# Pairing a minibinder with the strands and loops of a Hint domain

A surface that mixes hydrocarbon with charge poses an awkward problem: a partner must cover the nonpolar groups without leaving their charged neighbors short of water or hydrogen bonds. Such a site lay on the target considered here, a Hedgehog/Intein (Hint) domain-containing protein from Bacillota. All structures and binding outcomes below were predicted by computation, not measured.

Target sequence: MDYTDGFFQEIMFQNGNVLRIDNALIEEVYKTNQRTGYVLISYGIEDRTNRINNDFLRLNVGKDTIIMNQFGETLCLCDLAEGITVDAEFSSAMTRSIPPQTRAFRIIANTEAPTVMVKTDRVVNTDEENGFLTTGNPYDINDQMIFTISGETIIIDQNYNQISLNEIQPGQLVRVEHAIFQTLSIPPKARLFLFSFFKQGKKGL

Starting minibinder, 76 residues: GDRVVEVELPSGYNLLFIWRNGRVPYVVVIPQEDVGDRPYSEELARRVAQRVVRRYPRGSPEDKARLVERRLRRYQ

The predicted pose of the binder on its target:
Amino acid sequence: MDYTDGFFQEIMFQNGNVLRIDNALIEEVYKTNQRTGYVLISYGIEDRTNRINNDFLRLNVGKDTIIMNQFGETLCLCDLAEGITVDAEFSSAMTRSIPPQTRAFRIIANTEAPTVMVKTDRVVNTDEENGFLTTGNPYDINDQMIFTISGETIIIDQNYNQISLNEIQPGQLVRVEHAIFQTLSIPPKARLFLFSFFKQGKKGL
Amino acid sequence: GDRVVEVELPSGYNLLFIWRNGRVPYVVVIPQEDVGDRPYSEELARRVAQRVVRRYPRGSPEDKARLVERRLRRYQ
């Protein structure tokens, strides 16, 4: 199968002496105190053989570095952690080290970037006609959750075969991966990304 | 069409790539059987893997797994 990768991360010129990278991954956070230190980020670039390779950049964080979440709320370096994605603006003046180092002007951390909530629970019922899966305590509506299913929802069995809602029975222990946002209803509803039967991974593939 | 591709990582996790129409809309991180210690948490592995498939939805499963493994190796 010819997987043409039609995208790549790259450093973008924003203006004069300022560069920008979007959706970079924090690899390391070093703190000299709660507001100063550095953030090591990585981003992917496509090489001449069409393979994805990582490049790295050390963003030096000073007292004047603006750090915020995606909603504009102020953060400190102490709120950043490995595995968080960031958009960053930084100086075009970089050291020649490996990785290059530069001064960060602004870091926007995606602290709520599509956090997938993972839950193990028991099936209460399914409603294939309306696209609902309910899990929780079948005798207590206040201890239930309804998941909305779309054409993009992944539903797989213990052997990774795709299945339909009518193959799911009440009482089964299942893994669900769902959106963090929930309605205020009782039971609350959330968008379902993935359903699977609980299973450990196989070795020796 | 649609398929599922499982790739074993040396760290005690498998990556399950869900393929639809030549793209990977989702990846599941599954702990392997009989592994006592792992160098990083399932949550970290999931976050890294999901970012890779979100950023590179079309590349091969092997390239995605290699990238995920390379990023996660730094936490060992």

On the target's strands, nonpolar Ile154, Phe193 and Leu194 shared the site with charged Arg175 and Glu177. Its loops supplied Tyr160, Gln162 and a C-terminal tail ending at Leu205. The binder met this surface mainly with three strands and its first helix. Each candidate was made from the best design so far and compared with it.

## The loop and helix at the margins

The first candidate changed binder Asp2 to Leu, at a loop position that only grazed target Gln162. Predicted binding improved, and Leu2 was carried forward. The binder shifted, with leucine resting against Gln162. A neutral side chain may have been easier to settle there than a strongly hydrated carboxylate.

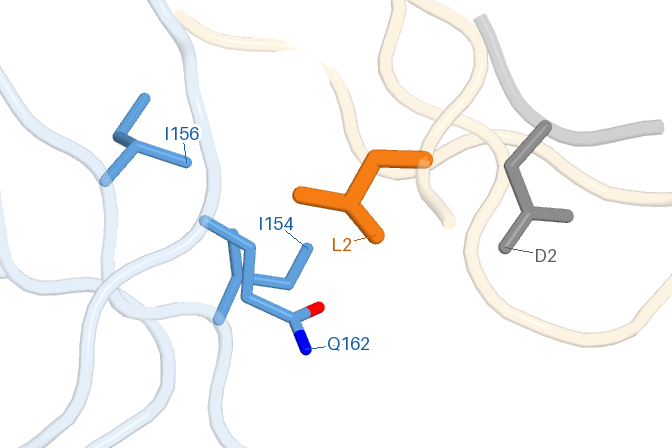
Binder Asp2 to Leu near target Ile154, Ile156 and Gln162, with the old side chain in gray, the new one in orange and target residues in blue. Dashes in these pictures mark polar contacts in a single prediction; the text follows the consensus of the predictions, so the two can differ.

In the binder's first helix, Arg54 to Val replaced a side chain that lay against target Thr111. Predicted binding was greatly reduced, so Arg54 stayed. The candidate could not be placed reliably on the target, leaving the cause uncertain. Valine's short reach and poor fit to helices were both plausible contributors.

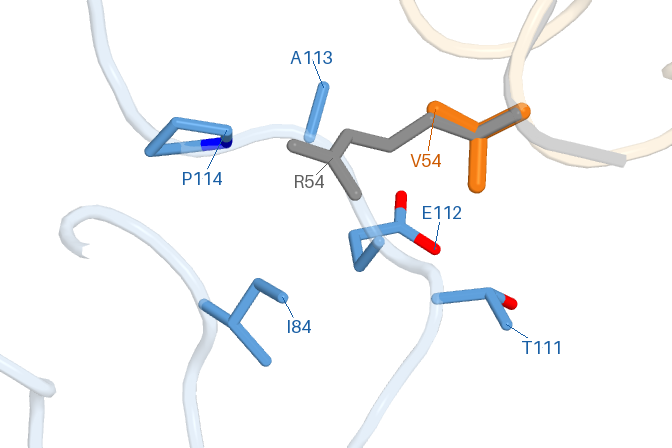
Binder Arg54 to Val, with target Thr111, Glu112, Ala113 and Pro114.

## The sheet face and its neighboring helix

Binder Glu6 to Arg reversed a charge on the first strand, where glutamate had both touched and hydrogen-bonded to target Tyr160. The mutation reduced predicted binding and was dropped. Arginine still met the tyrosine but made no hydrogen bond to it, and in the shifted complex binder Glu8 and Asn14 lost contacts with the target's tail. The carboxylate probably helped to position this strand.

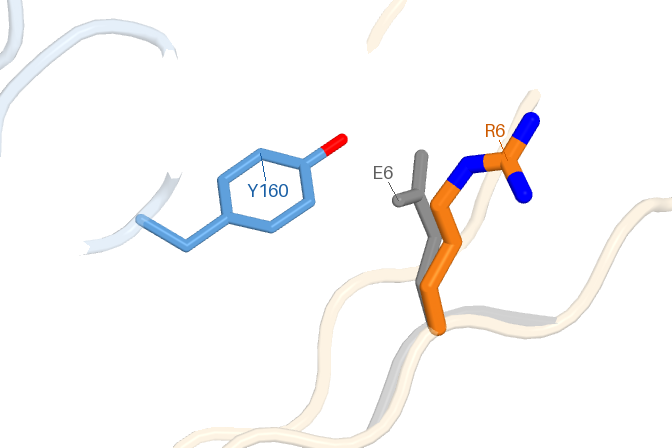
Binder Glu6 to Arg beside target Tyr160.

On the third strand, binder Val28 to Asn altered a residue nestled against target Arg175 and Leu194. Predicted binding was reduced, and valine remained. Asparagine kept only the Leu194 contact, although the binder moved and its Arg20 gained hydrogen bonds to the backbone of target Gly151 and Thr153. The amide may have been partly buried without finding a polar partner.

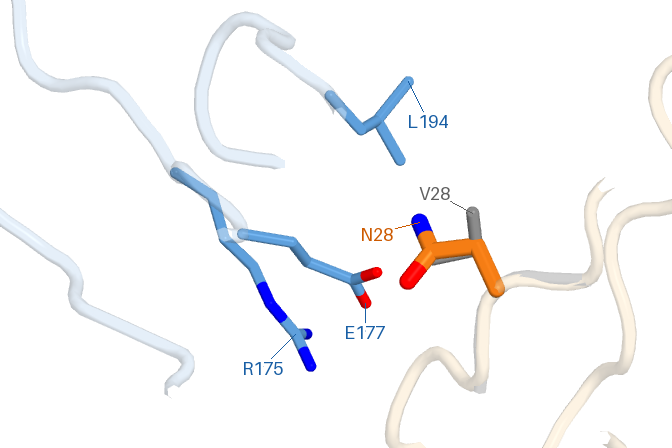
Binder Val28 to Asn among target Arg175, Glu177 and Leu194.

The next mutation was binder Arg46 to Ile, in the first helix. Arginine had touched target Val116 and Val118 and hydrogen-bonded to the Val116 backbone, while sitting near the like charge of target Arg175. Predicted binding was essentially unchanged, and Arg46 was retained. Isoleucine lay against Val118, and a shift brought binder Gln50 onto Val116. Relief of repulsion may have offset the lost hydrogen bond.

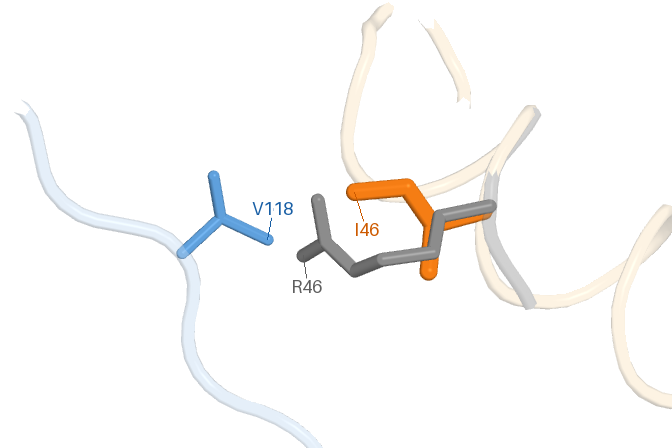
Binder Arg46 to Ile beside target Val118.

Binder Val28 to Ile added a carbon to the side chain facing target Arg175 and Leu194. This candidate was set aside with reduced predicted binding. In its altered pose, isoleucine touched Leu194 but no longer Arg175. Since asparagine had done the same, the position seemed to accommodate longer side chains poorly, whether polar or not.

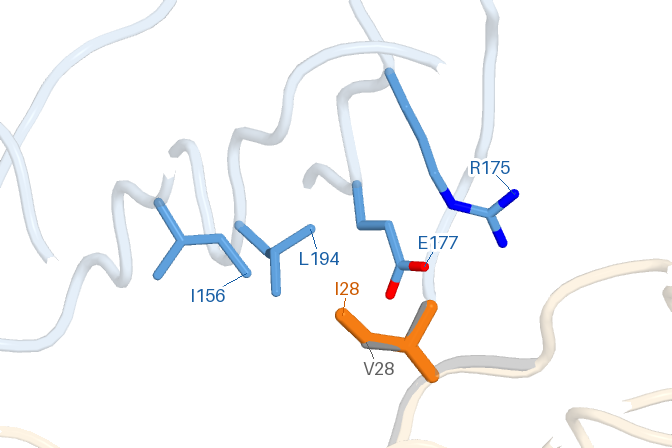
Binder Val28 to Ile, with target Ile156, Arg175, Glu177 and Leu194.

## Around the target's Ile154, Arg175 and Glu177

Two binder loop mutations came together, Leu2 to Ala and Arg20 to Glu. Leucine had rested on target Gln162, while arginine had covered target Ile154 and hydrogen-bonded to the backbone of Glu152. A large reduction in predicted binding followed, and neither was kept. Ala2 still touched Gln162, but Glu20 abandoned arginine's partners for a hydrogen bond to Gln162, and the displaced binder picked up contacts with target Phe7. A carboxylate cannot replace arginine as a hydrogen-bond donor, which offered a likely explanation, though the two mutations were not separated.

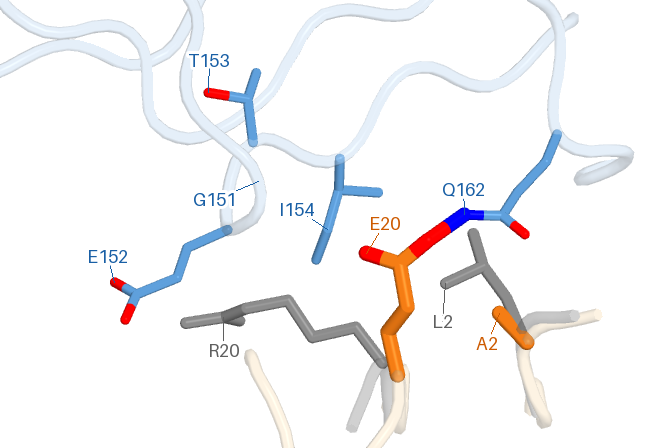
Binder Arg20 to Glu and Leu2 to Ala, with target Gly151, Glu152, Thr153, Ile154 and Gln162.

Another candidate combined binder Tyr26 to Arg with Arg46 to Tyr. From the third strand, Tyr26 had contacted target Ile154, Glu177, Phe193 and Leu194 and hydrogen-bonded to Glu177; Arg46 had lain over target Val116 and Val118. Predicted binding was sharply reduced, and the pair was discarded. In the shifted complex, Arg26 retained only Phe193, and binder Val29 lost its backbone hydrogen bond to target Arg175. Tyr46 touched both valines and bonded to Glu177. Loss of the ring at position 26 was the likelier cause, although this pairing could not establish it.

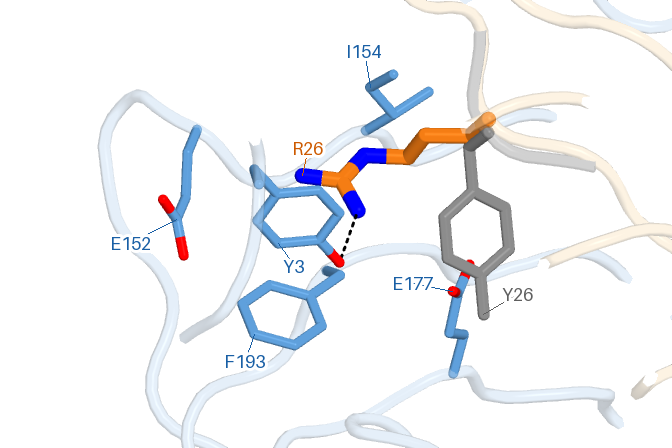
Binder Tyr26 to Arg, with target Glu152, Ile154, Glu177 and Phe193.

Binder Val28 to Ser put a hydroxyl where valine had met target Arg175 and Leu194. Predicted binding improved, making this the best design so far, with Leu2 and Ser28. Serine hydrogen-bonded to both target Arg175 and Glu177. As the binder resettled, its Ile18 reached target Leu194 and its Arg20 bonded to the Gly151 backbone, although its Glu8 and Asn14 lost contacts with the tail. Unlike asparagine or isoleucine, serine apparently had both the size and the geometry to satisfy the charged pair.

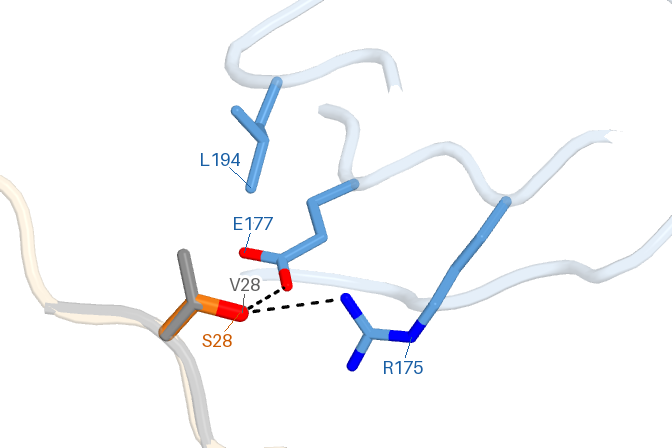
Binder Val28 to Ser among target Arg175, Glu177 and Leu194.

## The periphery and the target's tail

Binder Asn21 to Gly, in a loop, was paired with Tyr75 to Asp, in the second helix. Neither original residue had a persistent contact with the target in the best design so far. The pair improved predicted binding, and both mutations were carried forward. The new residues also lacked lasting contacts, but binder Glu6 now touched target Leu205, and binder Glu8 regained Lys203 and the Gly204 backbone. Direct contacts at the mutated positions did not explain the gain. An easier turn or a change in overall charge might have contributed, and neither mutation could be credited alone.

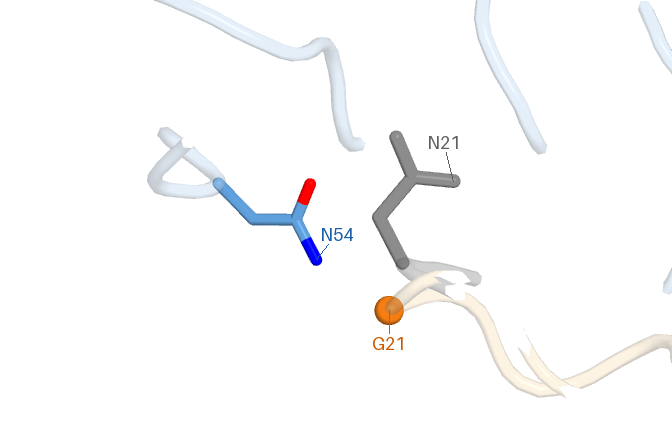
Binder Asn21 to Gly, with target Asn54.

Binder Glu6 to Ala came with Arg58 to Glu. Glu6 had hydrogen-bonded to target Tyr160 and lain against both it and Leu205, whereas the loop residue Arg58 had no regular target partner. Predicted binding was reduced, and both mutations were left behind. Alanine scarcely reached Tyr160, Glu58 found no partner, and a shift cost binder Glu8 and Asn14 contacts with the tail. The result resembled that of arginine at position 6, again suggesting a role for glutamate, though an effect of Glu58 remained possible.

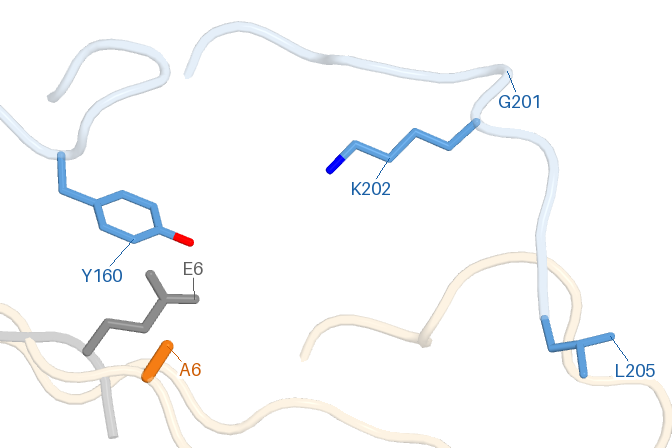
Binder Glu6 to Ala, with target Tyr160, Gly201, Lys202 and Leu205.

In the binder's first and second helices, Ala45 to Val and Pro61 to Ala changed residues that did not consistently touch the target. Predicted binding stayed about the same, and the mutations were not adopted. Neither replacement engaged the target, which probably accounted for the lack of effect.

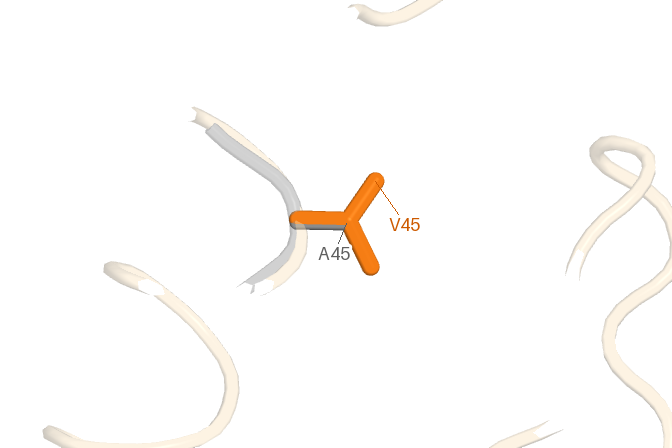
Binder Ala45 to Val, with no target residue near enough to be drawn.

On the second strand, binder Asn14 to Ser shortened a residue that touched target Gly201 and hydrogen-bonded to the backbone of Lys202. With predicted binding reduced, Asn14 was kept. Serine made no lasting contact, the pose moved, and binder Glu6 and Glu8 lost their hold on the tail. The hydroxyl probably could not span the distance that the amide had bridged.

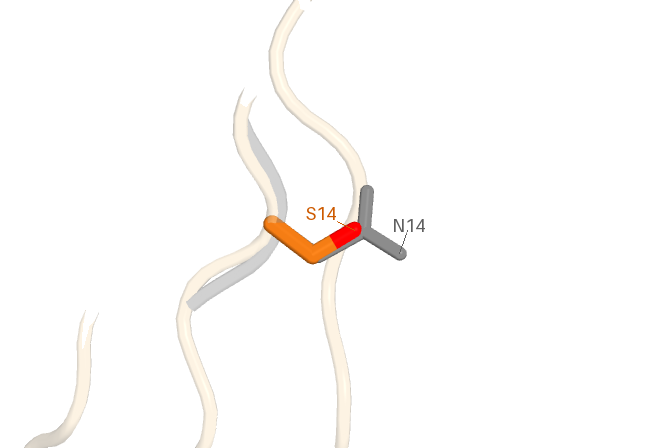
Binder Asn14 to Ser, with no target residue close enough to be shown.

## Along the binder's third strand

Binder Gly21 to Glu was combined with Ser28 to Lys. Glycine had no steady partner on the target, while serine had bridged target Arg175 and Glu177. Predicted binding was greatly reduced, and the best design so far stood. No dependable model of the complex emerged, so new contacts could not be assigned. A long, positive side chain beside Arg175 might have caused crowding and repulsion, but the loss of the loop glycine could also have mattered.

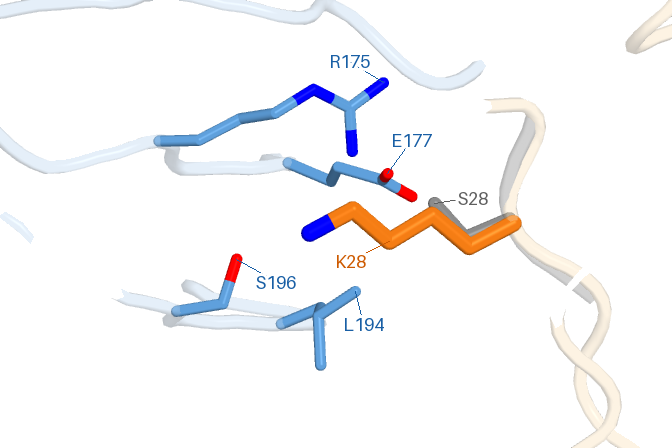
Binder Ser28 to Lys, with target Arg175, Glu177, Leu194 and Ser196.

Binder Pro31 to Leu and Arg58 to Leu were made together. The proline's backbone had hydrogen-bonded to that of target Gly201, and Arg58 had no sustained contact. This combination reduced predicted binding and was not retained. Neither leucine held the target, and binder Glu6, Glu8 and Asn14 lost packing against the tail. Proline may have held the end of the strand in a shape suited to the tail, though its role was not isolated.

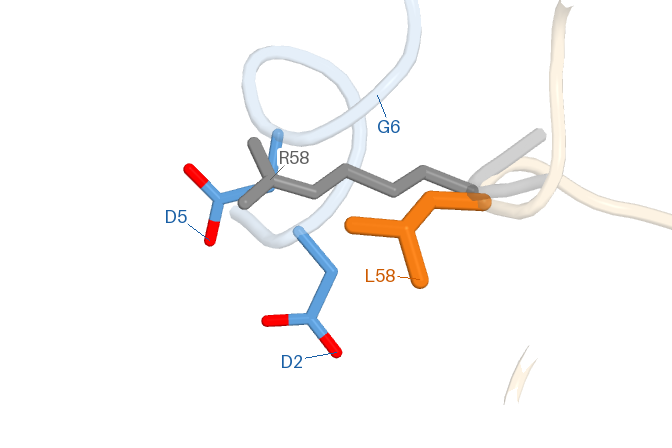
Binder Arg58 to Leu, with target Asp2, Asp5 and Gly6.

Binder Tyr26 to Lys replaced the residue that lay among target Ile154, Phe193 and Leu194 and hydrogen-bonded to Glu177. The reduction in predicted binding was large, and tyrosine stayed. Lysine touched only Ile154 and formed no salt bridge with Glu177. Together with the arginine candidate, this suggested that a flexible positive chain could not substitute for a broad ring tipped with a hydroxyl.

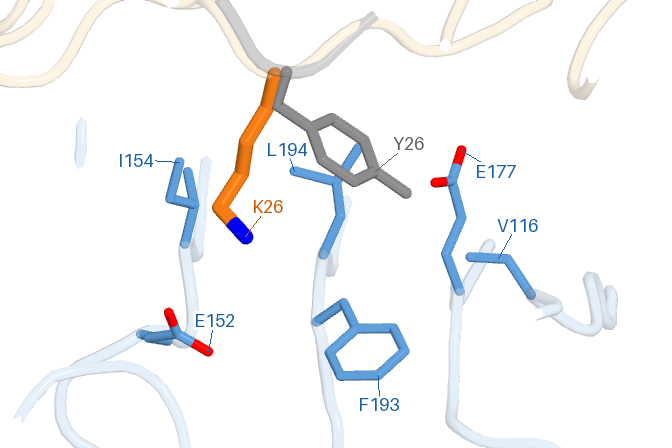
Binder Tyr26 to Lys, with target Ile154, Glu177, Phe193 and Leu194.

## The interface as a whole

The best design overall carried Asp2 to Leu, Asn21 to Gly, Val28 to Ser and Tyr75 to Asp. Its predicted binding was greatly improved over the start, and its interface was modelled with confidence.

Final sequence: GLRVVEVELPSGYNLLFIWRGGRVPYVSVIPQEDVGDRPYSEELARRVAQRVVRRYPRGSPEDKARLVERRLRRDQ

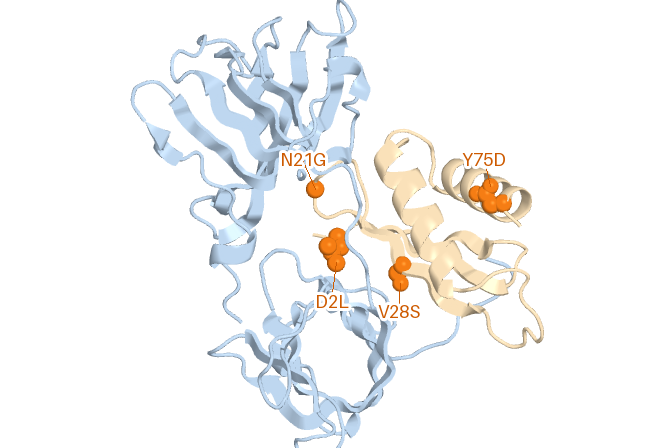
The final complex, with the target in pale blue, the binder in pale orange and side chains that differ from the start as orange spheres.

At the center, the predictions favored tyrosine at binder position 26, covering the target's nonpolar patch and bonding to Glu177, and a small hydroxyl at position 28, meeting target Arg175 and Glu177. Around these, they favored binder Leu2 against target Gln162, Glu6 against target Tyr160, Asn14 reaching the tail's backbone, and arginine at position 54. Support for binder Arg20, Pro31, Gly21 and Asp75 came only from paired mutations, while position 46 accepted either arginine or isoleucine.

The predictions disfavored flexible cations at binder position 26, longer side chains at 28, loss of the carboxylate at 6, and shortening to serine at 14 or valine at 54. Overall, they favored a binder that covered the target's hydrocarbon while offering its polar groups hydrogen-bond partners of suitable reach.